# Side-chain swaps in a nanobody against the phospholipase A2 receptor

A tryptophan closes the target sequence, taken from the ricin B-type lectin domain of the bovine secretory phospholipase A2 receptor, and the starting nanobody gathered several aliphatic side chains around its ring. All structures and binding outcomes here were computed, not measured.

Target: KGIFIIQSENLEKCIQASKSTLTLENCKPPNKYMLWKWVSNHRLFNIGGSGCLGLNVSSPEQPLSIYECDSTHVSLKW

Starting nanobody: QVQLVESGGGLVQAGGSLRLSCAASGRDFSILLMGWYRQAPGKQRELVAAIMSDGRINYGDFVKGRFTISRGNAKNTVYLQMNSLSVEDTAVYYCAAIIINLDIPPSSGNNFRLYWGQGTQVTVSS

Co-folded model of the target and the binder:
């Protein structure tokens, strides 16, 4: 347990990791790329993408993406 | 487009309390996460508290039960109740939100961005 989907209230869509970006896709059928889990040190892990939600600190105006969960150039704590 | 407006900072004696507020305003957006980070001089910005759209809450390790984040009746507002303040809590406190921009096609990959407020100074005197 502890694995969940994140559903957008306004669009009935789920947050999915797609390569190096995040998208909103139909929640049904669910797939591993829209499954998330909290892991240690306040990091949010995506099952299918095998990485953590983050923001590149050198380019903070860029969209959020999935990064290695031990990255040192990325803000990973949420 | 989307603005985060903070309030509630100021000067307080050690042991005292403050309540910070932050409201997101704008059009065509949804909030994935909203919360507070702080930065003291010479230190890195660190997580204080954050609340996910599904209600999950995370606190920084240093909070140790002293602060409580909550969401207002309007889901675009969060509060940080700060109790038992000490000199080590002196910092600029920033509201932050992960915003989903609804006027961009959902599959574009550009929908999800982090927004920051201007910051509010909290100063704890001994």
């Amino acid at each position: 347990k502890g694995i969940f989907i994140i559903q957008s209230e306004n669009l009935e869509k789920c947050i999915q990791a797609s390569k190096s970006t995040l998208t909103l896709e139909n929640c049904k059928p669910p797939n591993k790329y829209m499954l998330w889990k909290w892991v240690s040190n306040h990091r949010l892990f995506n099952i299918g993408g095998s990485g953590c939600l983050g923001l590149n600190v050198s380019s903070p105006e860029q969209p959020l993406s999935i990064y290695e969960c031990d990255s040192t150039h990325v803000s990973l704590k949420w | 487009q989307v603005q985060l407006v903070e309030s509630g900072g100021g000067l307080v004696q050690a042991g005292g309390s403050l309540r910070l507020s932050c409201a997101a305003s704008g059009r065509d957006f949804s909030i994935l996460l909203m919360g507070w980070y702080r930065q003291a001089p010479g230190k890195q910005r660190e997580l204080v508290a954050a609340i996910m759209s599904d209600g999950r809450i995370n606190y920084g390790d240093f909070v140790k039960g002293r602060f409580t984040i909550s969401r207002g009746n309007a889901k675009n507002t969060v509060y940080l109740q700060m109790n038992s303040l000490s000199v080590e809590d002196t910092a600029v406190y920033y509201c932050a939100a992960i915003i989903i921009n609804l006027d961009i096609p959902p599959s574009s990959g550009n929908n999800f961005r982090l927004y920051w407020g201007q910051g509010t100074q909290v100063t704890v005197s001994s």

Numbering is sequential along each chain, with no antibody scheme. Residues belong to the nanobody, whose binding loops are CDR1 to CDR3, unless marked as the target's. Each round was compared with the parent, the best design up to then.

## Round 1: Thr52 and Gly107

Consider threonine in place of Met52 and glycine in place of Ser107, which together greatly improved predicted binding. In CDR2, Thr52 kept methionine's contacts with target Ile6 and Trp38, while Ser53 gained a hydrogen bond to the backbone of target Gln7. The shorter side chain may have let the loop settle closer. Gly107, in CDR3, made no lasting contact. This design became the parent.

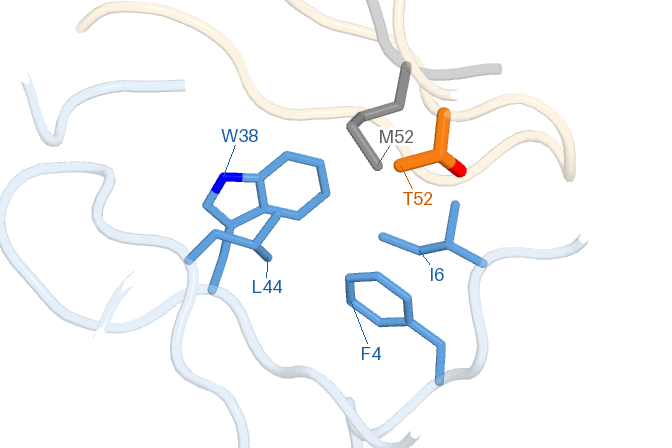
Threonine (orange) in place of Met52 (gray), with target Phe4, Ile6 and Trp38 (blue). The close-ups each come from a single predicted structure, whose polar contacts are dashed; the description keeps to bonds found in a majority of the models.

## Round 2: His30, Met57, His58 and His112

Histidines in place of Ser30, Asn58 and Phe112, with methionine in place of Ile57, seemed to hurt modelled binding badly. The complex could not be placed reliably. Asn58 had hydrogen-bonded to target His42, and Phe112 had occupied a hydrophobic patch that polar histidine might suit poorly, but no single swap could be blamed.

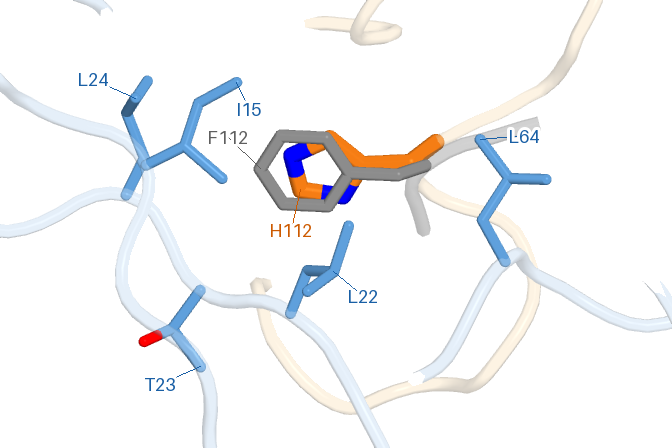
Histidine in place of Phe112, with target Ile15, Leu22, Leu24 and Leu64.

## Round 3: Pro109 and Leu112

Modelled here were proline in place of Gly109 and leucine in place of Phe112, which appeared to leave binding unaffected. Within CDR3, Leu112 retained only target Ile15 and Leu22, and Pro109 found no steady partner. New CDR1 hydrogen bonds to the backbone of target Glu9 perhaps compensated. The parent stayed.

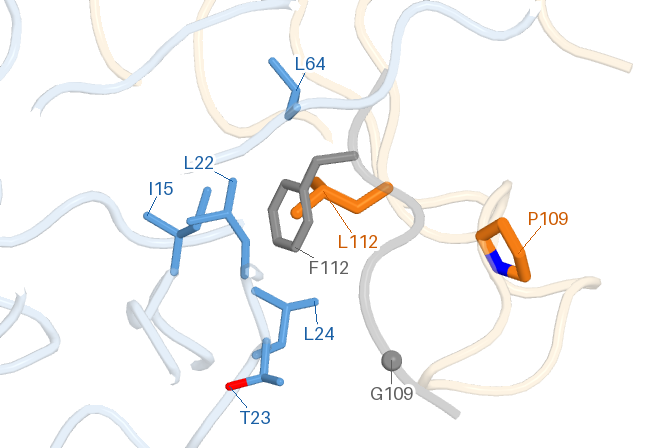
Leucine and proline in place of Phe112 and Gly109, with target Ile15 and Leu22.

## Round 4: Thr100, Pro109, Gly110 and Leu112

With threonine in place of Ile100, proline in place of Gly109, glycine in place of Asn110 and leucine in place of Phe112, the predicted interface was slightly more stable. Pro109 now rested on target Thr21, and Gly110 formed a backbone hydrogen bond with target Leu22. Thr100 and Leu112 both met target Leu24. Rigid proline beside flexible glycine may have suited this bend in CDR3. All four swaps were carried forward.

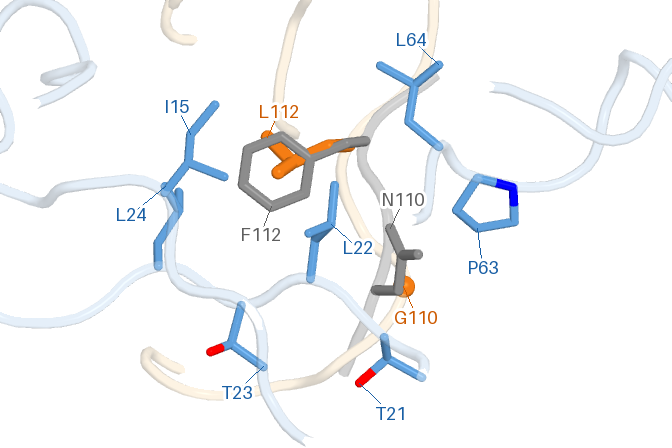
Leucine and glycine in place of Phe112 and Asn110, with target Leu22, Pro63 and Leu64.

## Round 5: Ser107

Consider serine in place of Gly107, which slightly improved computed binding. Glycine had only grazed the target strand from Thr23 to Glu25, whereas the restored serine hydrogen-bonded to target Glu25. A small hydroxyl is a natural partner for a carboxylate, which may explain the gain. This design became the parent.

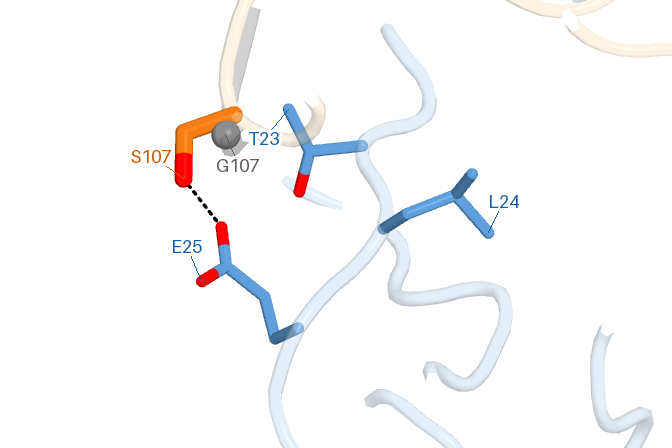
Serine in place of Gly107, with target Thr23, Leu24 and Glu25.

## Round 6: Phe32, Gly107, Ala111 and Ala114

Phenylalanine in place of Leu32, glycine in place of Ser107 and alanines in place of Asn111 and Leu114 seemed to hurt predicted binding. The larger Phe32 in CDR1 additionally reached target Cys14 and Leu24. However, position 114 lost target Trp78, position 107 lost target Glu25, and Pro106 left target Leu24. These CDR3 losses probably outweighed the extra packing.

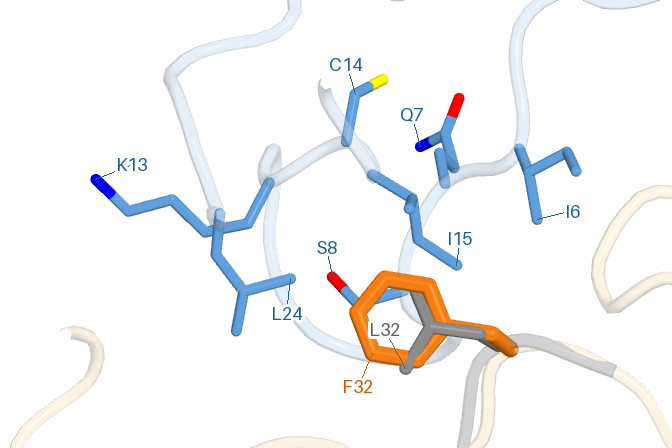
Phenylalanine in place of Leu32, with target Ile6, Cys14, Ile15 and Leu24.

## Round 7: Val50, Phe56, Phe98 and Arg107

This model carried valine in place of Ala50, phenylalanines in place of Arg56 and Ile98, and arginine in place of Ser107, and binding appeared severely impaired. No trustworthy arrangement emerged. Ile98 had lain against target Leu64 and Trp78, where a ring might not fit, though the other swaps could equally have been responsible.

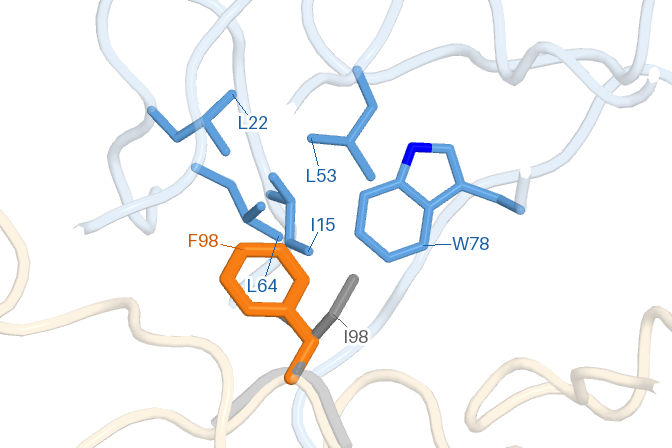
Phenylalanine in place of Ile98, with target Leu53, Leu64 and Trp78.

## Round 8: Pro111

With proline in place of Asn111, the computed interface was about as stable as before. Asparagine had skimmed target Leu22 and Leu24, while proline leaned on target Pro63. Gains and losses elsewhere apparently cancelled, and the swap was not kept.

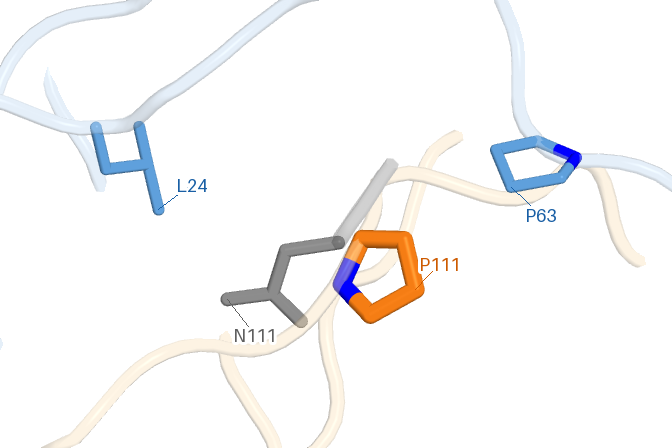
Proline in place of Asn111, with target Leu24 and Pro63.

## Round 9: Gly103 and Ala114

Consider glycine in place of Asp103 and alanine in place of Leu114, which worsened predicted binding. Position 103 had no stable contact either way. Leu114 had bridged target Leu55 and Trp78, whereas alanine's methyl group scarcely reached the surface. Lost hydrophobic packing was the likelier cause, although glycine could also have loosened CDR3.

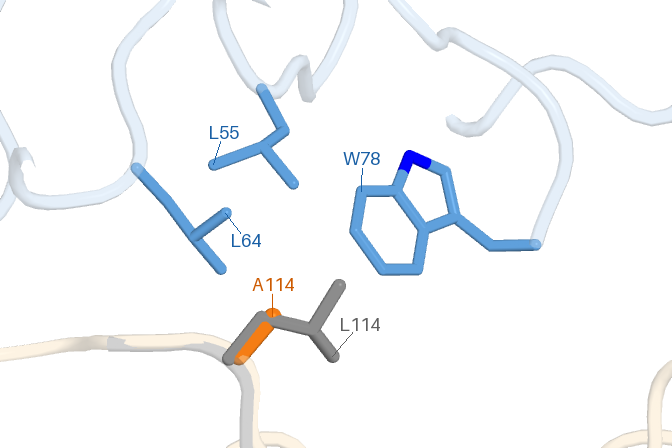
Alanine in place of Leu114, with target Leu55, Leu64 and Trp78.

## Round 10: Val98 and Asp110

Valine in place of Ile98 and aspartate in place of Gly110 seemed to hurt modelled binding slightly. Valine still contacted target Leu64 and Trp78. Asp110 met target Pro63 but lacked the backbone bond to target Leu22, perhaps because that geometry favored glycine. Ser30 and Ile31 also lost their bonds to target Glu9.

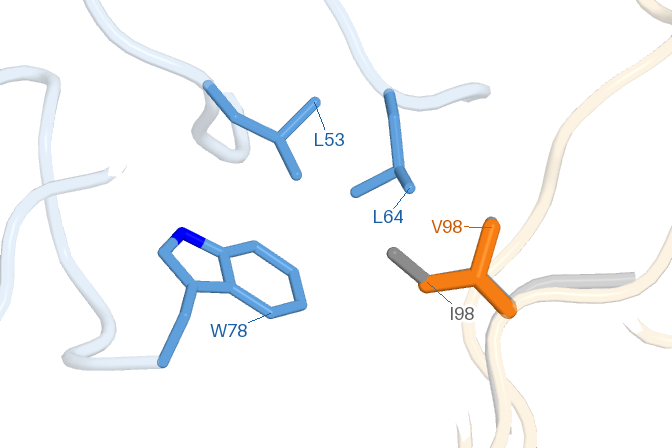
Valine in place of Ile98, with target Leu53, Leu64 and Trp78.

## Round 11: Asn30 and Tyr56

Modelled next were asparagine in place of Ser30 and tyrosine in place of Arg56, which appeared to leave binding much the same. Asn30 gave up backbone bonds to target Glu9 and Asn10, and Tyr56 kept target Phe4 but not Trp38. New hydrogen bonds from Asp54 and Lys75 may have offset this. Neither swap was retained.

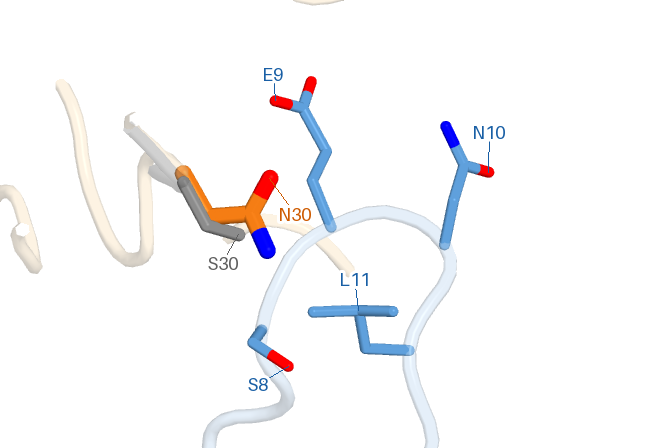
Asparagine in place of Ser30, with target Ser8 through Leu11.

## Round 12: Gly54, Gly107, Gly111 and Ala114

With glycines in place of Asp54, Ser107 and Asn111, and alanine in place of Leu114, the predicted interface was less stable. Gly107 bonded to the backbone of target Leu24, but Pro106 no longer did. Positions 54 and 111 had been peripheral, so the loss of Leu114's packing on target Leu55 and Trp78 was a stronger suspect.

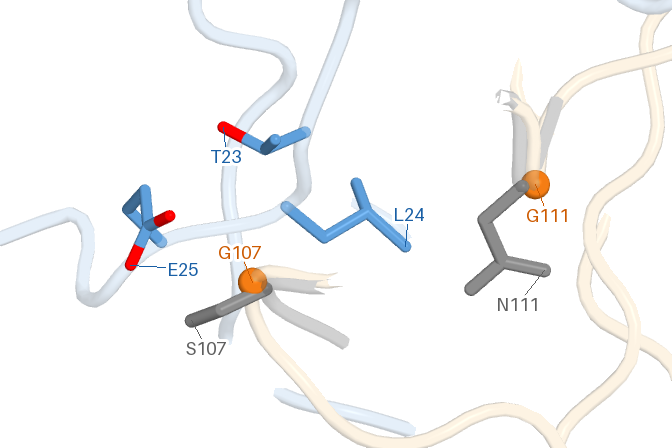
Glycines in place of Ser107 and Asn111, with target Thr23, Leu24 and Glu25.

## Round 13: Gly109 and His110

Consider glycine in place of Pro109 and histidine in place of Gly110, which slightly weakened computed binding. Contact with target Thr21 faded, and the backbone bonds from position 110 to target Leu22 and from Pro106 to target Leu24 disappeared. The proline and glycine had probably shaped CDR3 to follow this strand.

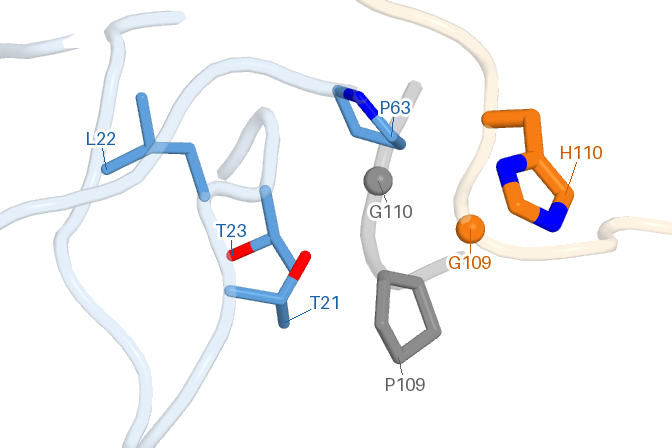
Glycine and histidine in place of Pro109 and Gly110, with target Thr21, Leu22 and Pro63.

## Round 14: Tyr50, Phe98, Leu106 and Ile112

Tyrosine in place of Ala50, phenylalanine in place of Ile98, leucine in place of Pro106 and isoleucine in place of Leu112 seemed to hurt predicted binding greatly. The complex was too uncertain for contacts to be read. Ala50 and Ile98 had both been near target Trp78, so two added rings may have crowded it.

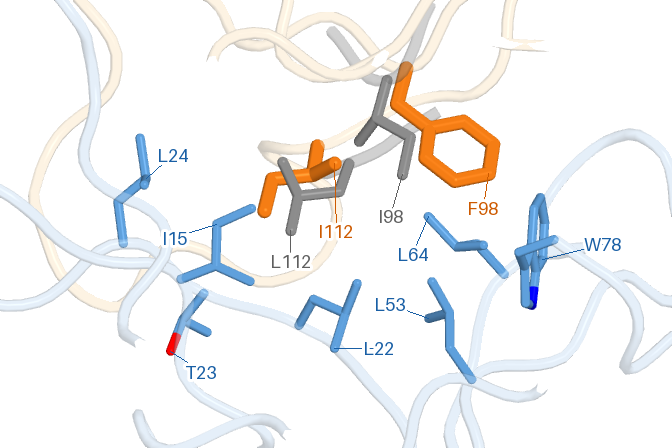
Isoleucine and phenylalanine in place of Leu112 and Ile98, with target Ile15, Leu64 and Trp78.

## Round 15: Gly54, Gly107, Ala111 and Ala114

This model had glycines in place of Asp54 and Ser107 and alanines in place of Asn111 and Leu114, and binding appeared impaired. Ala114 reached target Leu55 but not Trp78, and the hydrogen bonds to target Leu24 and Glu25 were gone. A new salt bridge from Lys75 to target Glu9 apparently could not compensate.

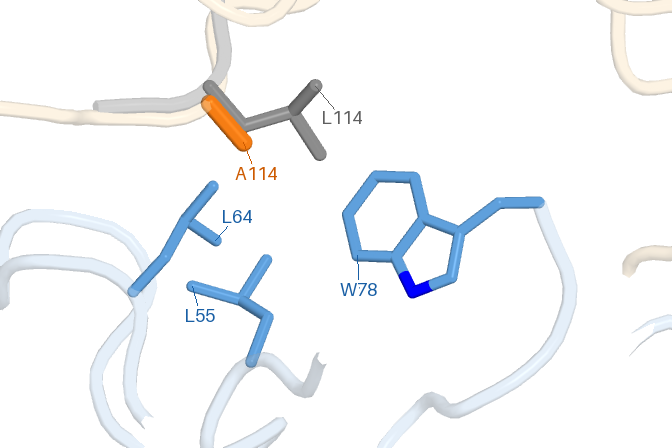
Alanine in place of Leu114, with target Leu55, Leu64 and Trp78.

## Round 16: Met109

With methionine in place of Pro109, the modelled interface was less stable. Proline had sat against target Thr21, whereas methionine merely brushed the following residues, and Pro106 lost its backbone bond to target Leu24. This lone swap suggested that proline's shape mattered more than hydrophobicity.

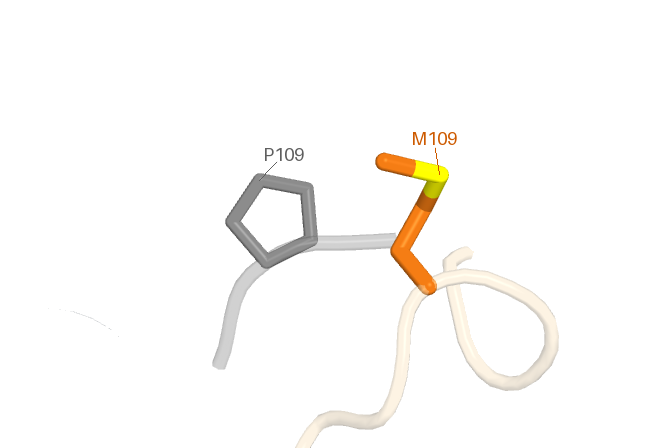
Methionine in place of Pro109, with the parent overlaid on the new pose.

## Round 17: Met52

Consider methionine in place of Thr52, which greatly worsened predicted binding. Methionine pressed against target Phe4 and Trp38, which threonine had hardly touched. Yet Ser30 and Ile31 lost their bonds to the backbone of target Glu9, and Leu32 left target Gln7. Extra bulk in CDR2 may have held CDR1 away from the target.

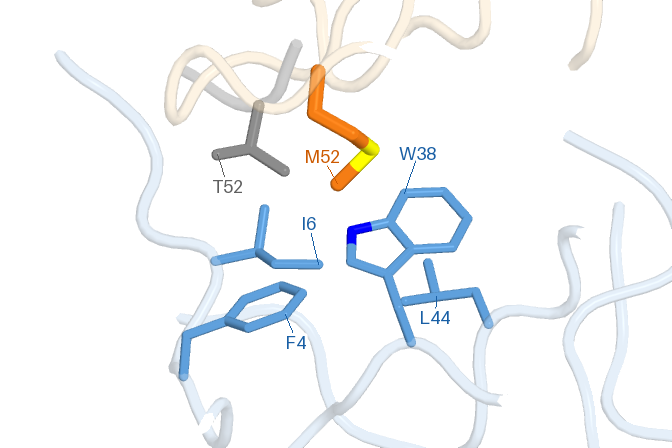
Methionine in place of Thr52, with target Phe4, Ile6, Trp38 and Leu44.

## Round 18: Met52 and Ile100

Methionine in place of Thr52 and isoleucine in place of Thr100 seemed to hurt computed binding. Met52 lay against target Ile6 and Trp38, and the same CDR1 contacts vanished. Ile100 touched target Leu24 more lightly than threonine had. The contacts did not explain why the penalty was milder than with methionine alone.

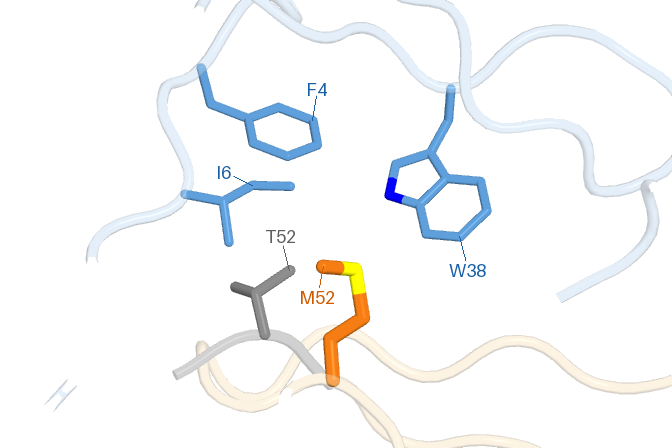
Methionine in place of Thr52, with target Phe4, Ile6 and Trp38.

## Round 19: Ser54

Modelled here was serine in place of Asp54, which appeared to leave binding unaffected. Both CDR2 side chains only grazed target Ile5. Ser107 lost its bond to target Glu25 without evident cost, suggesting a modest role for that bond. The parent was retained.

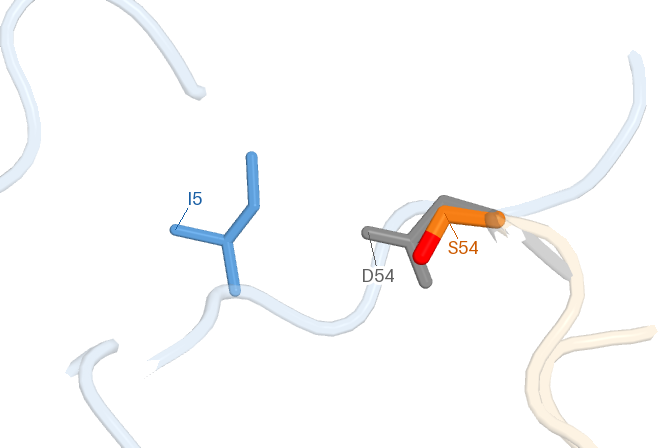
Serine in place of Asp54, with target Ile5.

## The resulting design

The best design came from round 5, with predicted binding far better than at the start. It differed by Thr52, Thr100, Pro109, Gly110 and Leu112, and its interface was modelled with confidence.

Final nanobody: QVQLVESGGGLVQAGGSLRLSCAASGRDFSILLMGWYRQAPGKQRELVAAITSDGRINYGDFVKGRFTISRGNAKNTVYLQMNSLSVEDTAVYYCAAIITNLDIPPSSPGNLRLYWGQGTQVTVSS

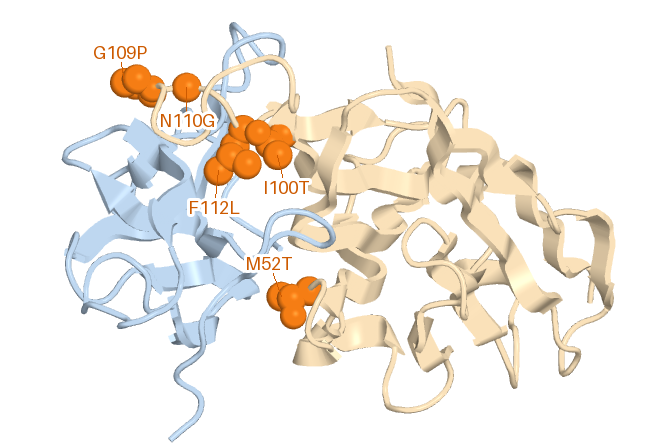
The final complex, with the target pale blue, the nanobody pale orange and changed side chains as orange spheres.

## What the target wanted

The predictions favored aliphatic side chains on the hydrophobic face: Ile98 and Leu114 around target Trp78, and Leu112 on target Ile15 and Leu22, where phenylalanine also served. Framework Leu47 and CDR2 Asn58 added contacts with target His42 and Trp78.

They also favored loops able to hydrogen-bond to the target's backbone. Compact threonine at position 52 was the clearest preference, probably because it let CDR1 approach target Gln7 to Glu9. Pro106, Pro109 and Gly110 fitted CDR3 along target Thr21 to Leu24, and serine at 107 added a little. Positions 54 and 111 tolerated the single swaps tried.

The predictions disfavored methionine at 52 or 109. Every design with alanine at 114 or phenylalanine at 98 also fared worse, although neither was tested alone. Extra local packing was a poor trade when it came with the loss of backbone hydrogen bonds elsewhere.